# Substitutions in a minibinder against a Helicobacter DUF2147 protein

The starting design was a 73-residue, four-helix minibinder set against the loops and strands of a DUF2147 domain-containing protein from Helicobacter.

Target sequence: MKYLFCMVSVGLPLLAQALDGIYKTQAFLYMKSSYVEFFKYGDHYYAYGIANVDGSPAGKDIYNKDPALRERSDKGVVFLYGLTRVCDDTYKNGKAYNFYDGRTYYVQIHQDKNGDLRFLPSLDRRGFFGKTFIWKKVSEDYLKEKGIKKPDFSGVLQTLKQLPSGS

Starting design: MSKFLAYFLLLTSDNSAARKLIRRLLKGGDGTDQMKEEVRKFLEERGEPADDIEDIVDEVVDMIEEVKRERRR

Modelled complex:
């Protein structure tokens, strides 16, 4: 008998958390740290970039294999898509387009009790050729205090049309 | 450049057996088909969906071969 079991939380009412929200990504090599926002749309979770942590302006999507998309901003554009919540703390079956190399990776996410994300991009669906990054939960108030304005959300939703079919 | 991000992600993979495989293939003198068979076997033994395997094998081996070519220059 082979069953996948998810942990069922019976804790305090304040522990009903979800992926929705704002996070600070972990820098890696020449990939800058940025603020990103996850949101649910239909049965899936998506994310888009808000701003670079260092305050530098948004870049352009210069590595995109489609020349028609190369002038788009790397902020306000959905780059993480198709995630399905499979457990209270676990999201799978997602894809992440990386503006820094033009590749799309498989994505799995496990959310810690404090709200932080264990973000696992990989070349393979099961995650063997992948590395976990920590994306720290931040509040809306934190961004307001830093003077960071979020991209227009109706514009963000329009970028869903730029995703590969089946997203 | 952009080709190095995926390669460094492979080298620093969370999975220790995956890291060891990549480092061994990089250091060794195996031919393309031998490397593909080893990557294929690694994924098959660990239940990677069959539809995905050959694309992943090709991508991983292509990265290793490109790095080997750059080292010889």
């Amino acid at each position: 008998m082979k069953y996948l079991f998810c942990m069922v939380s019976v804790g305090l009412p304040l522990l009903a958390q979800a992926l929705d929200g704002i996070y600070k990504t972990q820098a890696f090599l020449y990939m800058k740290s940025s603020y990103v926002e996850f949101f649910k749309y239909g049965d899936h979770y998506y994310a888009y970039g808000i701003a670079n942590v260092d305050g530098s302006p948004a870049g352009k999507d210069i590595y995109n294999k489609d020349p028609a998309l190369r002038e788009r901003s790397d902020k306000g554009v959905v780059f993480l898509y198709g995630l399905t919540r499979v457990c209270d703390d676990t999201y799978k079956n997602g894809k992440a387009y990386n503006f820094y190399d033009g590749r799309t990776y498989y994505v799995q996410i496990h959310q810690d009790k404090n709200g932080d994300l264990r973000f696992l991009p990989s070349l393979d669906r099961r995650g063997f050729f992948g590395k976990t990054f920590i994306w720290k939960k931040v509040s809306e108030d934190y961004l307001k205090e830093k003077g960071i304005k979020k991209p227009d959300f109706s514009g963000v939703l329009q970028t869903l049309k730029q995703l590969p079919s089946g997203s | 450049m952009s080709k190095f991000l995926a390669y460094f992600l492979l080298l620093t993979s969370d999975n220790s057996a995956a890291r060891k495989l990549i480092r061994r293939l990089l250091k060794g003198g195996d031919g393309t088909d031998q490397m593909k068979e080893e990557v294929r076997k690694f994924l098959e033994e660990r239940g990677e969906p069959a539809d995905d395997i050959e694309d992943i094998v090709d991508e991983v081996v292509d990265m290793i071969e490109e790095v080997k070519r750059e080292r010889r220059r």

Binder helix 1 lay across target Phe28 to Met31 and Tyr105, and the following loop hydrogen-bonded to target Gly130 and Thr132. Hydrophobic side chains from all four helices surrounded target Phe129. Binder Asp52 and Glu59 formed salt bridges with target Arg125 and Arg103, respectively.

All structures and binding outcomes here came from computation, not experiment. Each trial modified the best design so far, called the parent. Residues belong to the binder unless assigned to the target.

## Trial 1: L5V

The binder bearing L5V was predicted to stick to the target about as well as the parent. In helix 1, Leu5 had touched target Phe28, Tyr30, Met31, Tyr100 and Asp101. The shorter valine reached only target Tyr30 and Met31, suggesting that the other contacts contributed little. It was not adopted.

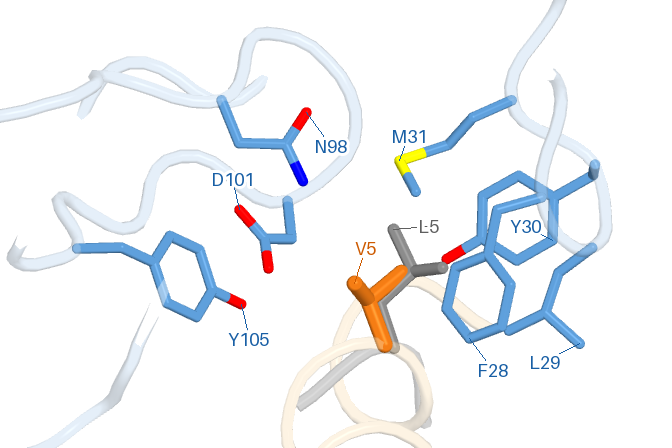
L5V near target Phe28, Tyr30, Met31 and Asp101, with the old side chain gray, the new one orange and target residues blue. In every panel, a dashed line is a polar contact in that particular model; the description keeps to bonds found in a majority of the models.

## Trial 2: L9E/F42M

L9E/F42M rendered the binder less potent in predicted binding. Leu9 had rested against target Tyr105, Gly130 and Lys131, whereas glutamate found no stable partner, and the binder sat differently. Met42 in helix 3 preserved contact with target Phe128 and Phe129. The cost of burying a charge may explain the loss, although neither substitution was tested alone.

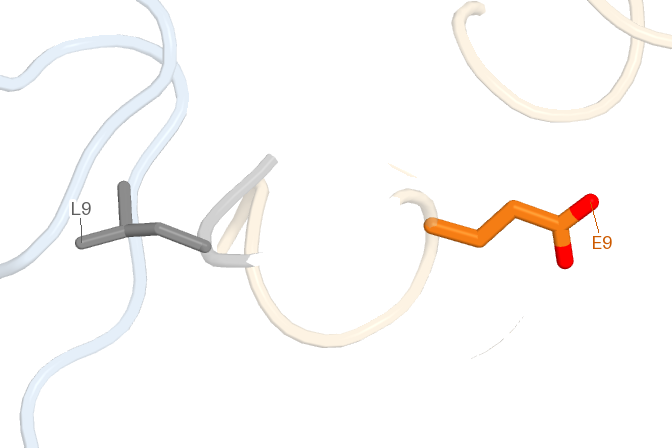
L9E, with the old binder laid onto the new pose.

## Trial 3: A18M

The computed effect of A18M on binding, judged against the parent, was a large reduction. Residue 18 in helix 2 still touched target Phe129, but Ile22 no longer did, and Ser13 lost its hydrogen bond to target Gly130. The longer methionine probably crowded the pocket around the target's ring.

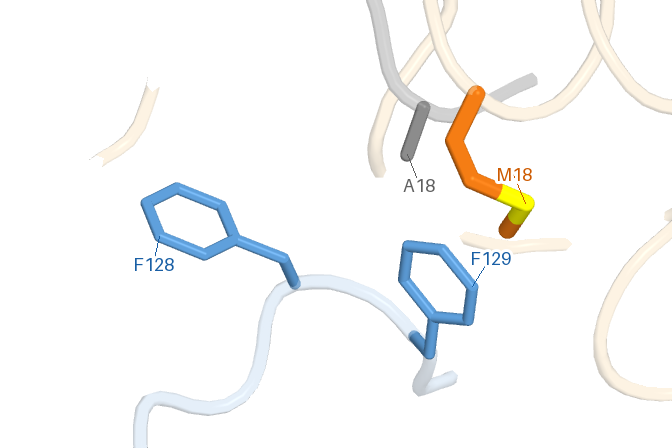
A18M beside target Phe128 and Phe129.

## Trial 4: A6Q/N15K

Carrying A6Q/N15K, the design was expected to be a weaker binder than the parent. Ala6 had fitted against target Arg103 and Tyr105, but glutamine made no lasting contact, and Met1 and Ser2 also disengaged. Loop residue 15 stayed against target Phe128. Crowding at position 6 is plausible, but was not isolated.

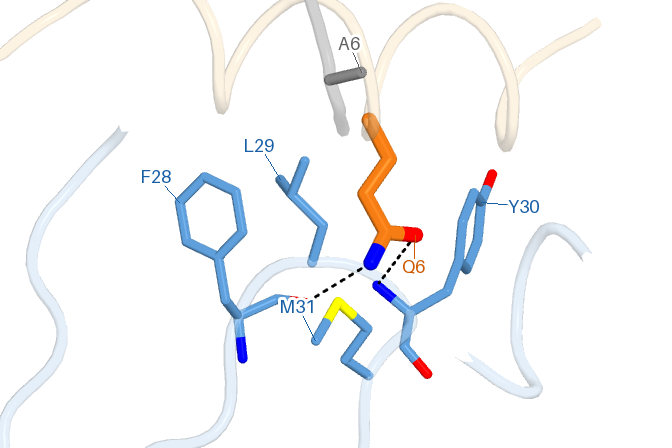
A6Q with target Phe28 to Met31, the old binder overlaid on the new pose.

## Trial 5: T12G

With the parent as the baseline, T12G raised predicted affinity. At the end of helix 1, Thr12 had only grazed target Phe28 and Lys131, and glycine grazed just the latter. Elsewhere, Leu5 gained contact with target Tyr105 and the Ala6 backbone hydrogen-bonded to it, while Ser2 lost contacts. Glycine may have let the helix settle differently. This design became the parent.

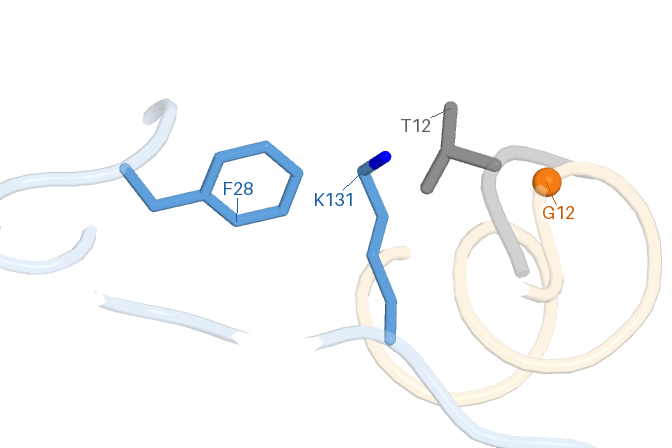
T12G near target Phe28 and Lys131.

## Trial 6: F8M/S13F

In the model, F8M/S13F appeared to leave the binder no better or worse at binding. Residue 8 in helix 1 moved from target Phe28 to Lys131 as the binder shifted. Phe13 traded serine's hydrogen bonds to the target backbone for packing against target Phe129 and Gly130. Gains and losses may have cancelled, and the parent was retained.

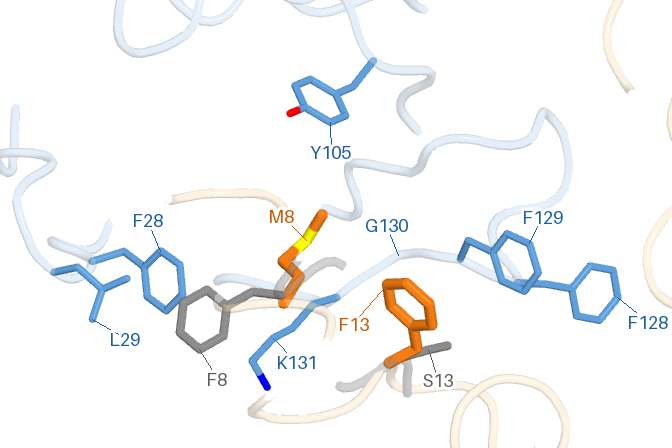
F8M/S13F with target Phe28 and Phe128 to Lys131.

## Trial 7: F4L

The binder bearing F4L was predicted to hold the target about as well as the parent. Both side chains, early in helix 1, lay against target Leu29 and Tyr30, so this hydrophobic contact apparently did not require an aromatic ring. Phe4 was kept.

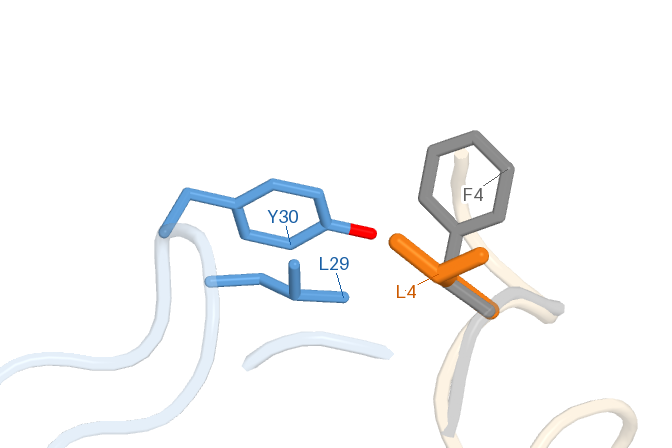
F4L beside target Leu29 and Tyr30.

## Trial 8: L5F/S13T

L5F/S13T made the binder more potent in modelled binding. Phe5 kept leucine's contacts with target Met31, Tyr105 and Phe133 and exchanged target Phe28 for Pro121. Thr13 preserved the hydrogen bonds to the backbone of target Phe128 and Gly130 while adding contact with target Phe129. An aromatic ring suits the first patch, and a hydroxyl with a neighboring methyl suits the second, so either could have helped. Both were carried forward.

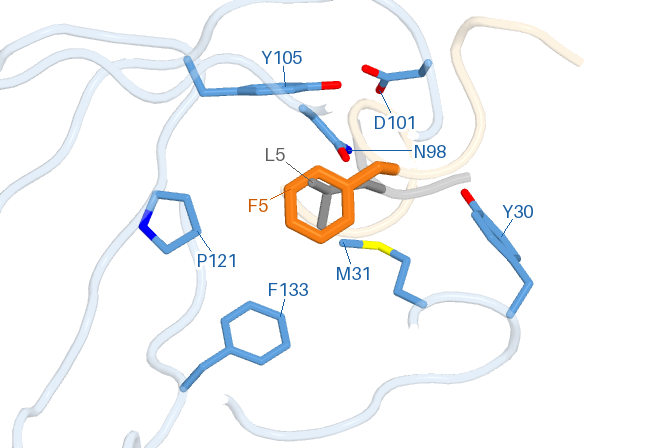
L5F among target Met31, Tyr105, Pro121 and Phe133.

## Trial 9: L43H/E48Y

Judged against the new parent, the predicted effect of L43H/E48Y was a reduction in binding. His43 in helix 3 touched target Phe128 as well as Phe129, but brought polarity into a hydrophobic cluster. In the next loop, Tyr48 stayed against target Arg125 and Arg126 without glutamate's hydrogen bonds to their backbone. Either change could have been responsible.

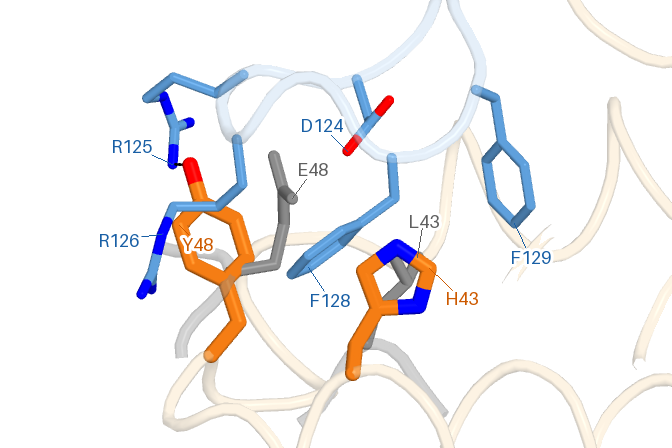
L43H/E48Y with target Arg125, Arg126, Phe128 and Phe129.

## Trial 10: A18W

With A18W, the design was expected to be a far weaker binder than the parent. Ala18 had touched target Phe128 and Phe129, whereas tryptophan reached only the latter. Helix 1 lost contacts with target Pro121 and Phe133 at Leu9 and Phe8, and new salt bridges elsewhere did not compensate. As with methionine, excess bulk was the likely cause.

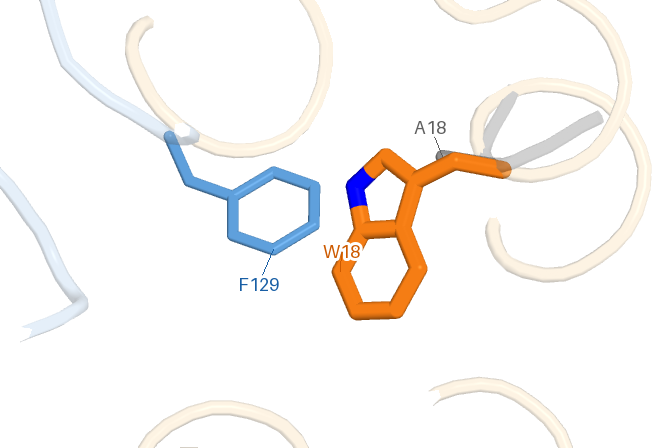
A18W beside target Phe129, the old binder overlaid on the new pose.

## Trial 11: F8Q/E48S

F8Q/E48S kept computed affinity near the parent's baseline. Gln8 retained target Phe28 but exchanged target Lys131 and Phe133 for Leu29. Ser48 lost the hydrogen bonds to target Arg125 and Arg126, along with a negative charge near target Asp124. New bonds from Asp51 and Asp52 to target Arg125 may have offset the losses. Neither substitution was adopted.

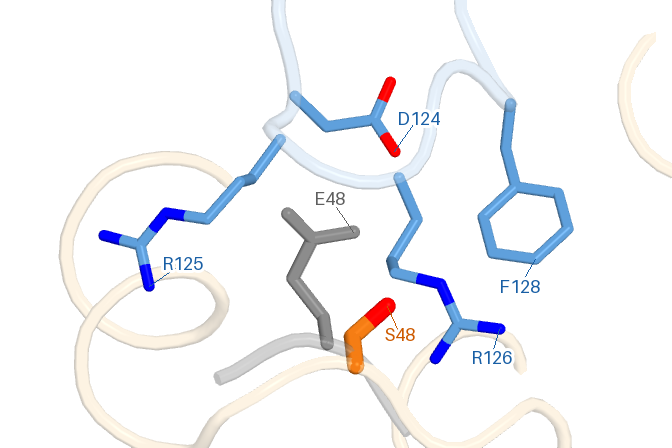
E48S near target Asp124, Arg125, Arg126 and Phe128.

## Trial 12: A18P

In the model, A18P appeared to leave the binder much worse at binding. Proline touched target Phe128 and Phe129 as alanine had, but Thr13 lost its hydrogen bond to the former and its contact with the latter. Proline's constrained backbone and missing amide hydrogen may have distorted helix 2 and the preceding loop.

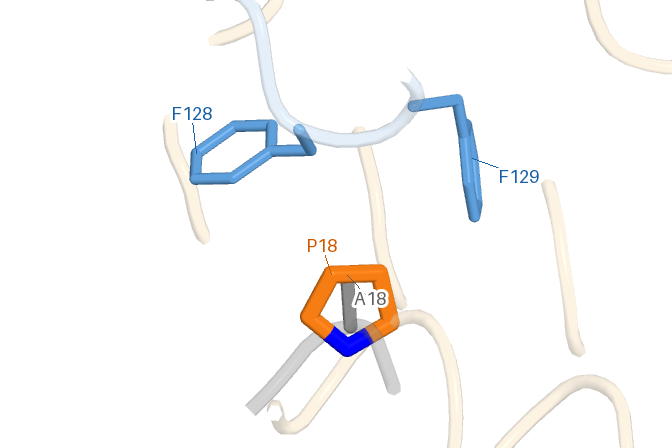
A18P beside target Phe128 and Phe129.

## Trial 13: S2G

The binder bearing S2G was predicted to stick about as well as the parent, which was retained. Near the amino terminus, serine and glycine alike only brushed target Asp101 and Arg103, consistent with a peripheral position.

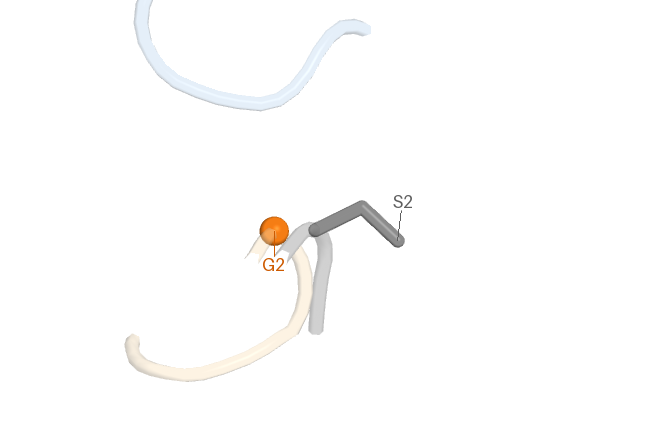
Close-up of S2G.

## Trial 14: N15T/I56A

N15T/I56A rendered the binder far less potent in computed binding. Thr15 lost asparagine's contact with target Phe128. In helix 4, Ala56 stayed near target Asp124 but met Phe128 instead of Phe129. The binder shifted, and Phe5 left target Pro121 and Phe133. Looser packing around the target loop may have unsettled the interface, though the substitutions were not separated.

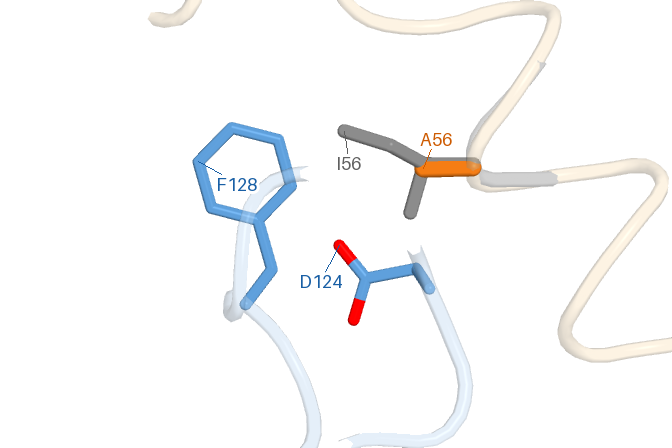
I56A with target Asp124 and Phe128, the old binder overlaid on the new pose.

## Trial 15: F5R/L9P

The modelled effect of F5R/L9P, relative to the parent, was a large reduction in binding. Phe5 and Leu9 had together covered a patch including target Tyr105, Pro121, Leu123 and Phe133. Arg5 found no consistent partner, Pro9 only skimmed target Lys131, and the binder moved. A charge facing this nonpolar surface and a proline within helix 1 were both plausible causes.

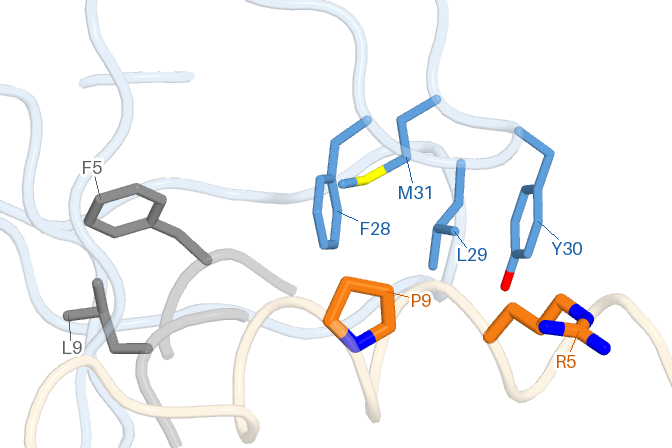
F5R/L9P with target Phe28 to Met31, the old binder overlaid on the new pose.

## Trial 16: E59Q

Carrying E59Q, the design was predicted to be a much weaker binder than the parent. Glu59 in helix 4 had formed a salt bridge with target Arg103, which glutamine scarcely reached. The Ala6 hydrogen bond to target Tyr105 also disappeared. Because glutamine is similar in size but neutral, the result points to the importance of the charge.

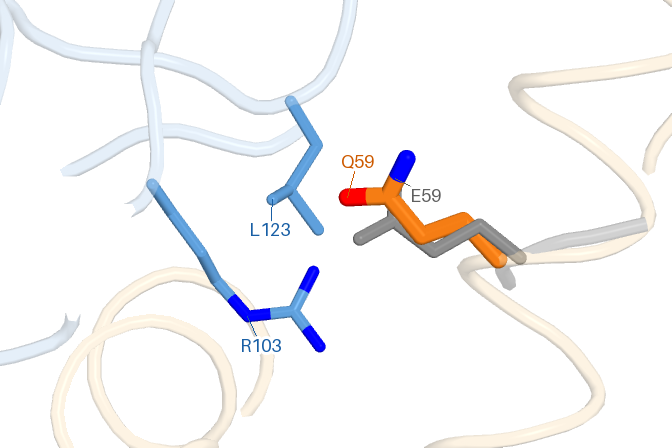
E59Q near target Arg103 and Leu123.

## Trial 17: M63F

Relative to the parent, M63F lowered predicted affinity. Met63 in helix 4 had made only glancing contact with target Leu123, and phenylalanine made none reliably. Leu9 lost target Leu123 and Gly130. The rigid ring may have disturbed neighboring packing, since the direct contacts explained little.

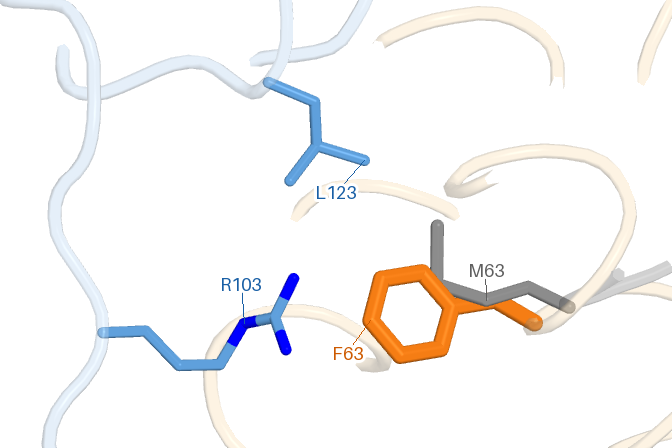
M63F with target Arg103 and Leu123.

## Trial 18: F8W/E48K

In the model, F8W/E48K appeared to leave the binder worse at binding. Trp8 kept target Phe28 and Lys131 but lost Phe133. Lys48 gave up glutamate's hydrogen bonds, and neighboring Gly47 and Pro49 lost their contacts with target Arg126 and Arg125. Repulsion between lysine and these arginines is plausible, although tryptophan may also have contributed.

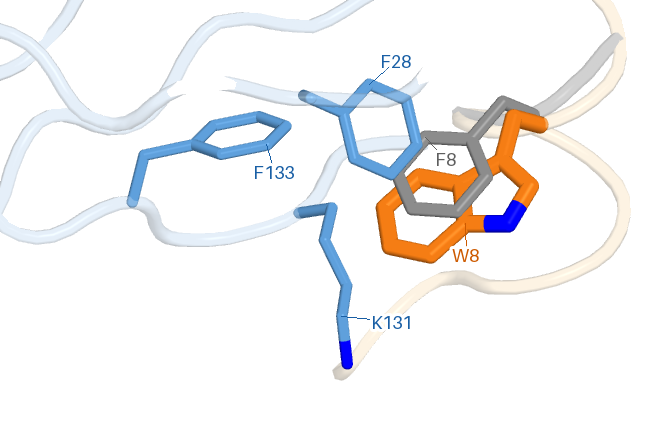
F8W with target Phe28, Lys131 and Phe133.

## Trial 19: T13D/E59L

The binder bearing T13D/E59L was predicted to stick far less well than the parent. Asp13 hydrogen-bonded to target Gly130 and Thr132 but lost threonine's contacts with target Phe128 and Phe129. Leu59 lay against target Leu123 and could not form the salt bridge to target Arg103. The result agreed with E59Q, though a cost from Asp13 could not be excluded.

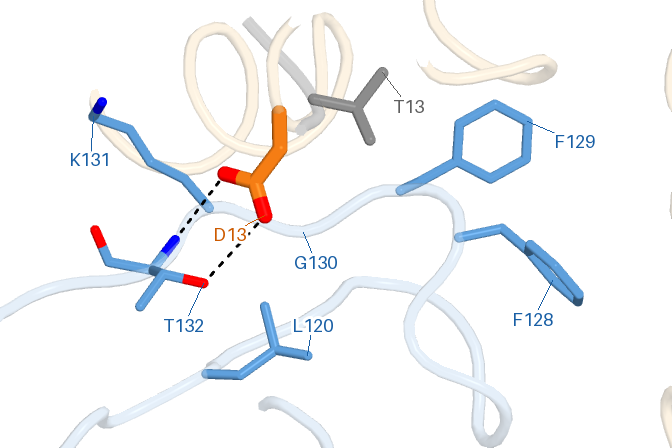
T13D with target Phe128 to Thr132.

## The best design and what the target favors

The best design came from trial 8 and carried L5F/T12G/S13T. It was predicted to bind better than the starting design, with a confidently modelled interface.

Final sequence: MSKFFAYFLLLGTDNSAARKLIRRLLKGGDGTDQMKEEVRKFLEERGEPADDIEDIVDEVVDMIEEVKRERRR

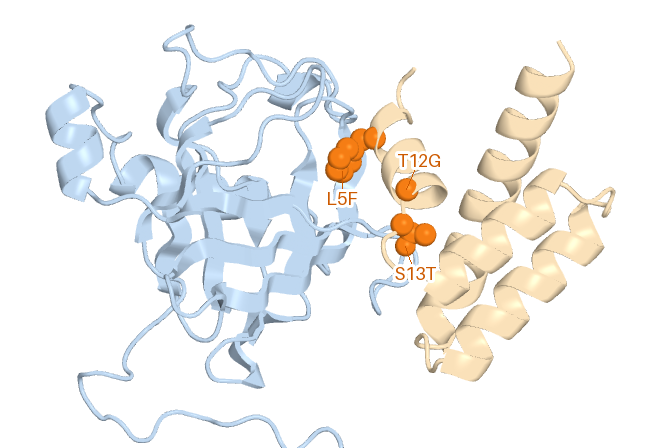
The final complex, with the target pale blue, the binder pale orange and side chains that differ from the start as orange spheres.

The predictions favor a hydrophobic face on helix 1, with phenylalanine at position 5, alanine at 6 and leucine at 9 covering the surface around target Tyr105 and Pro121. Paired substitutions that put charge, a longer polar side chain or proline there all fared worse. Glycine is favored at position 12, followed by a loop in which Thr13 and Asp14 hydrogen-bond to the target backbone.

Around target Phe128 and Phe129, the predictions favor a closely fitted nonpolar pocket that includes Leu10, Phe42, Leu43 and Ile56. Position 18 appears to need a small, helix-compatible residue: methionine, tryptophan and proline each sharply reduced predicted binding.

The predictions also favor a negative charge at position 59, opposite target Arg103, and methionine over phenylalanine at 63. Positions 2 and 4 tolerated modest changes, while 8 and 48 gave mixed results in paired substitutions. The clearest changes to avoid are adding bulk or proline at position 18, disrupting the hydrophobic face of helix 1 and neutralizing Glu59.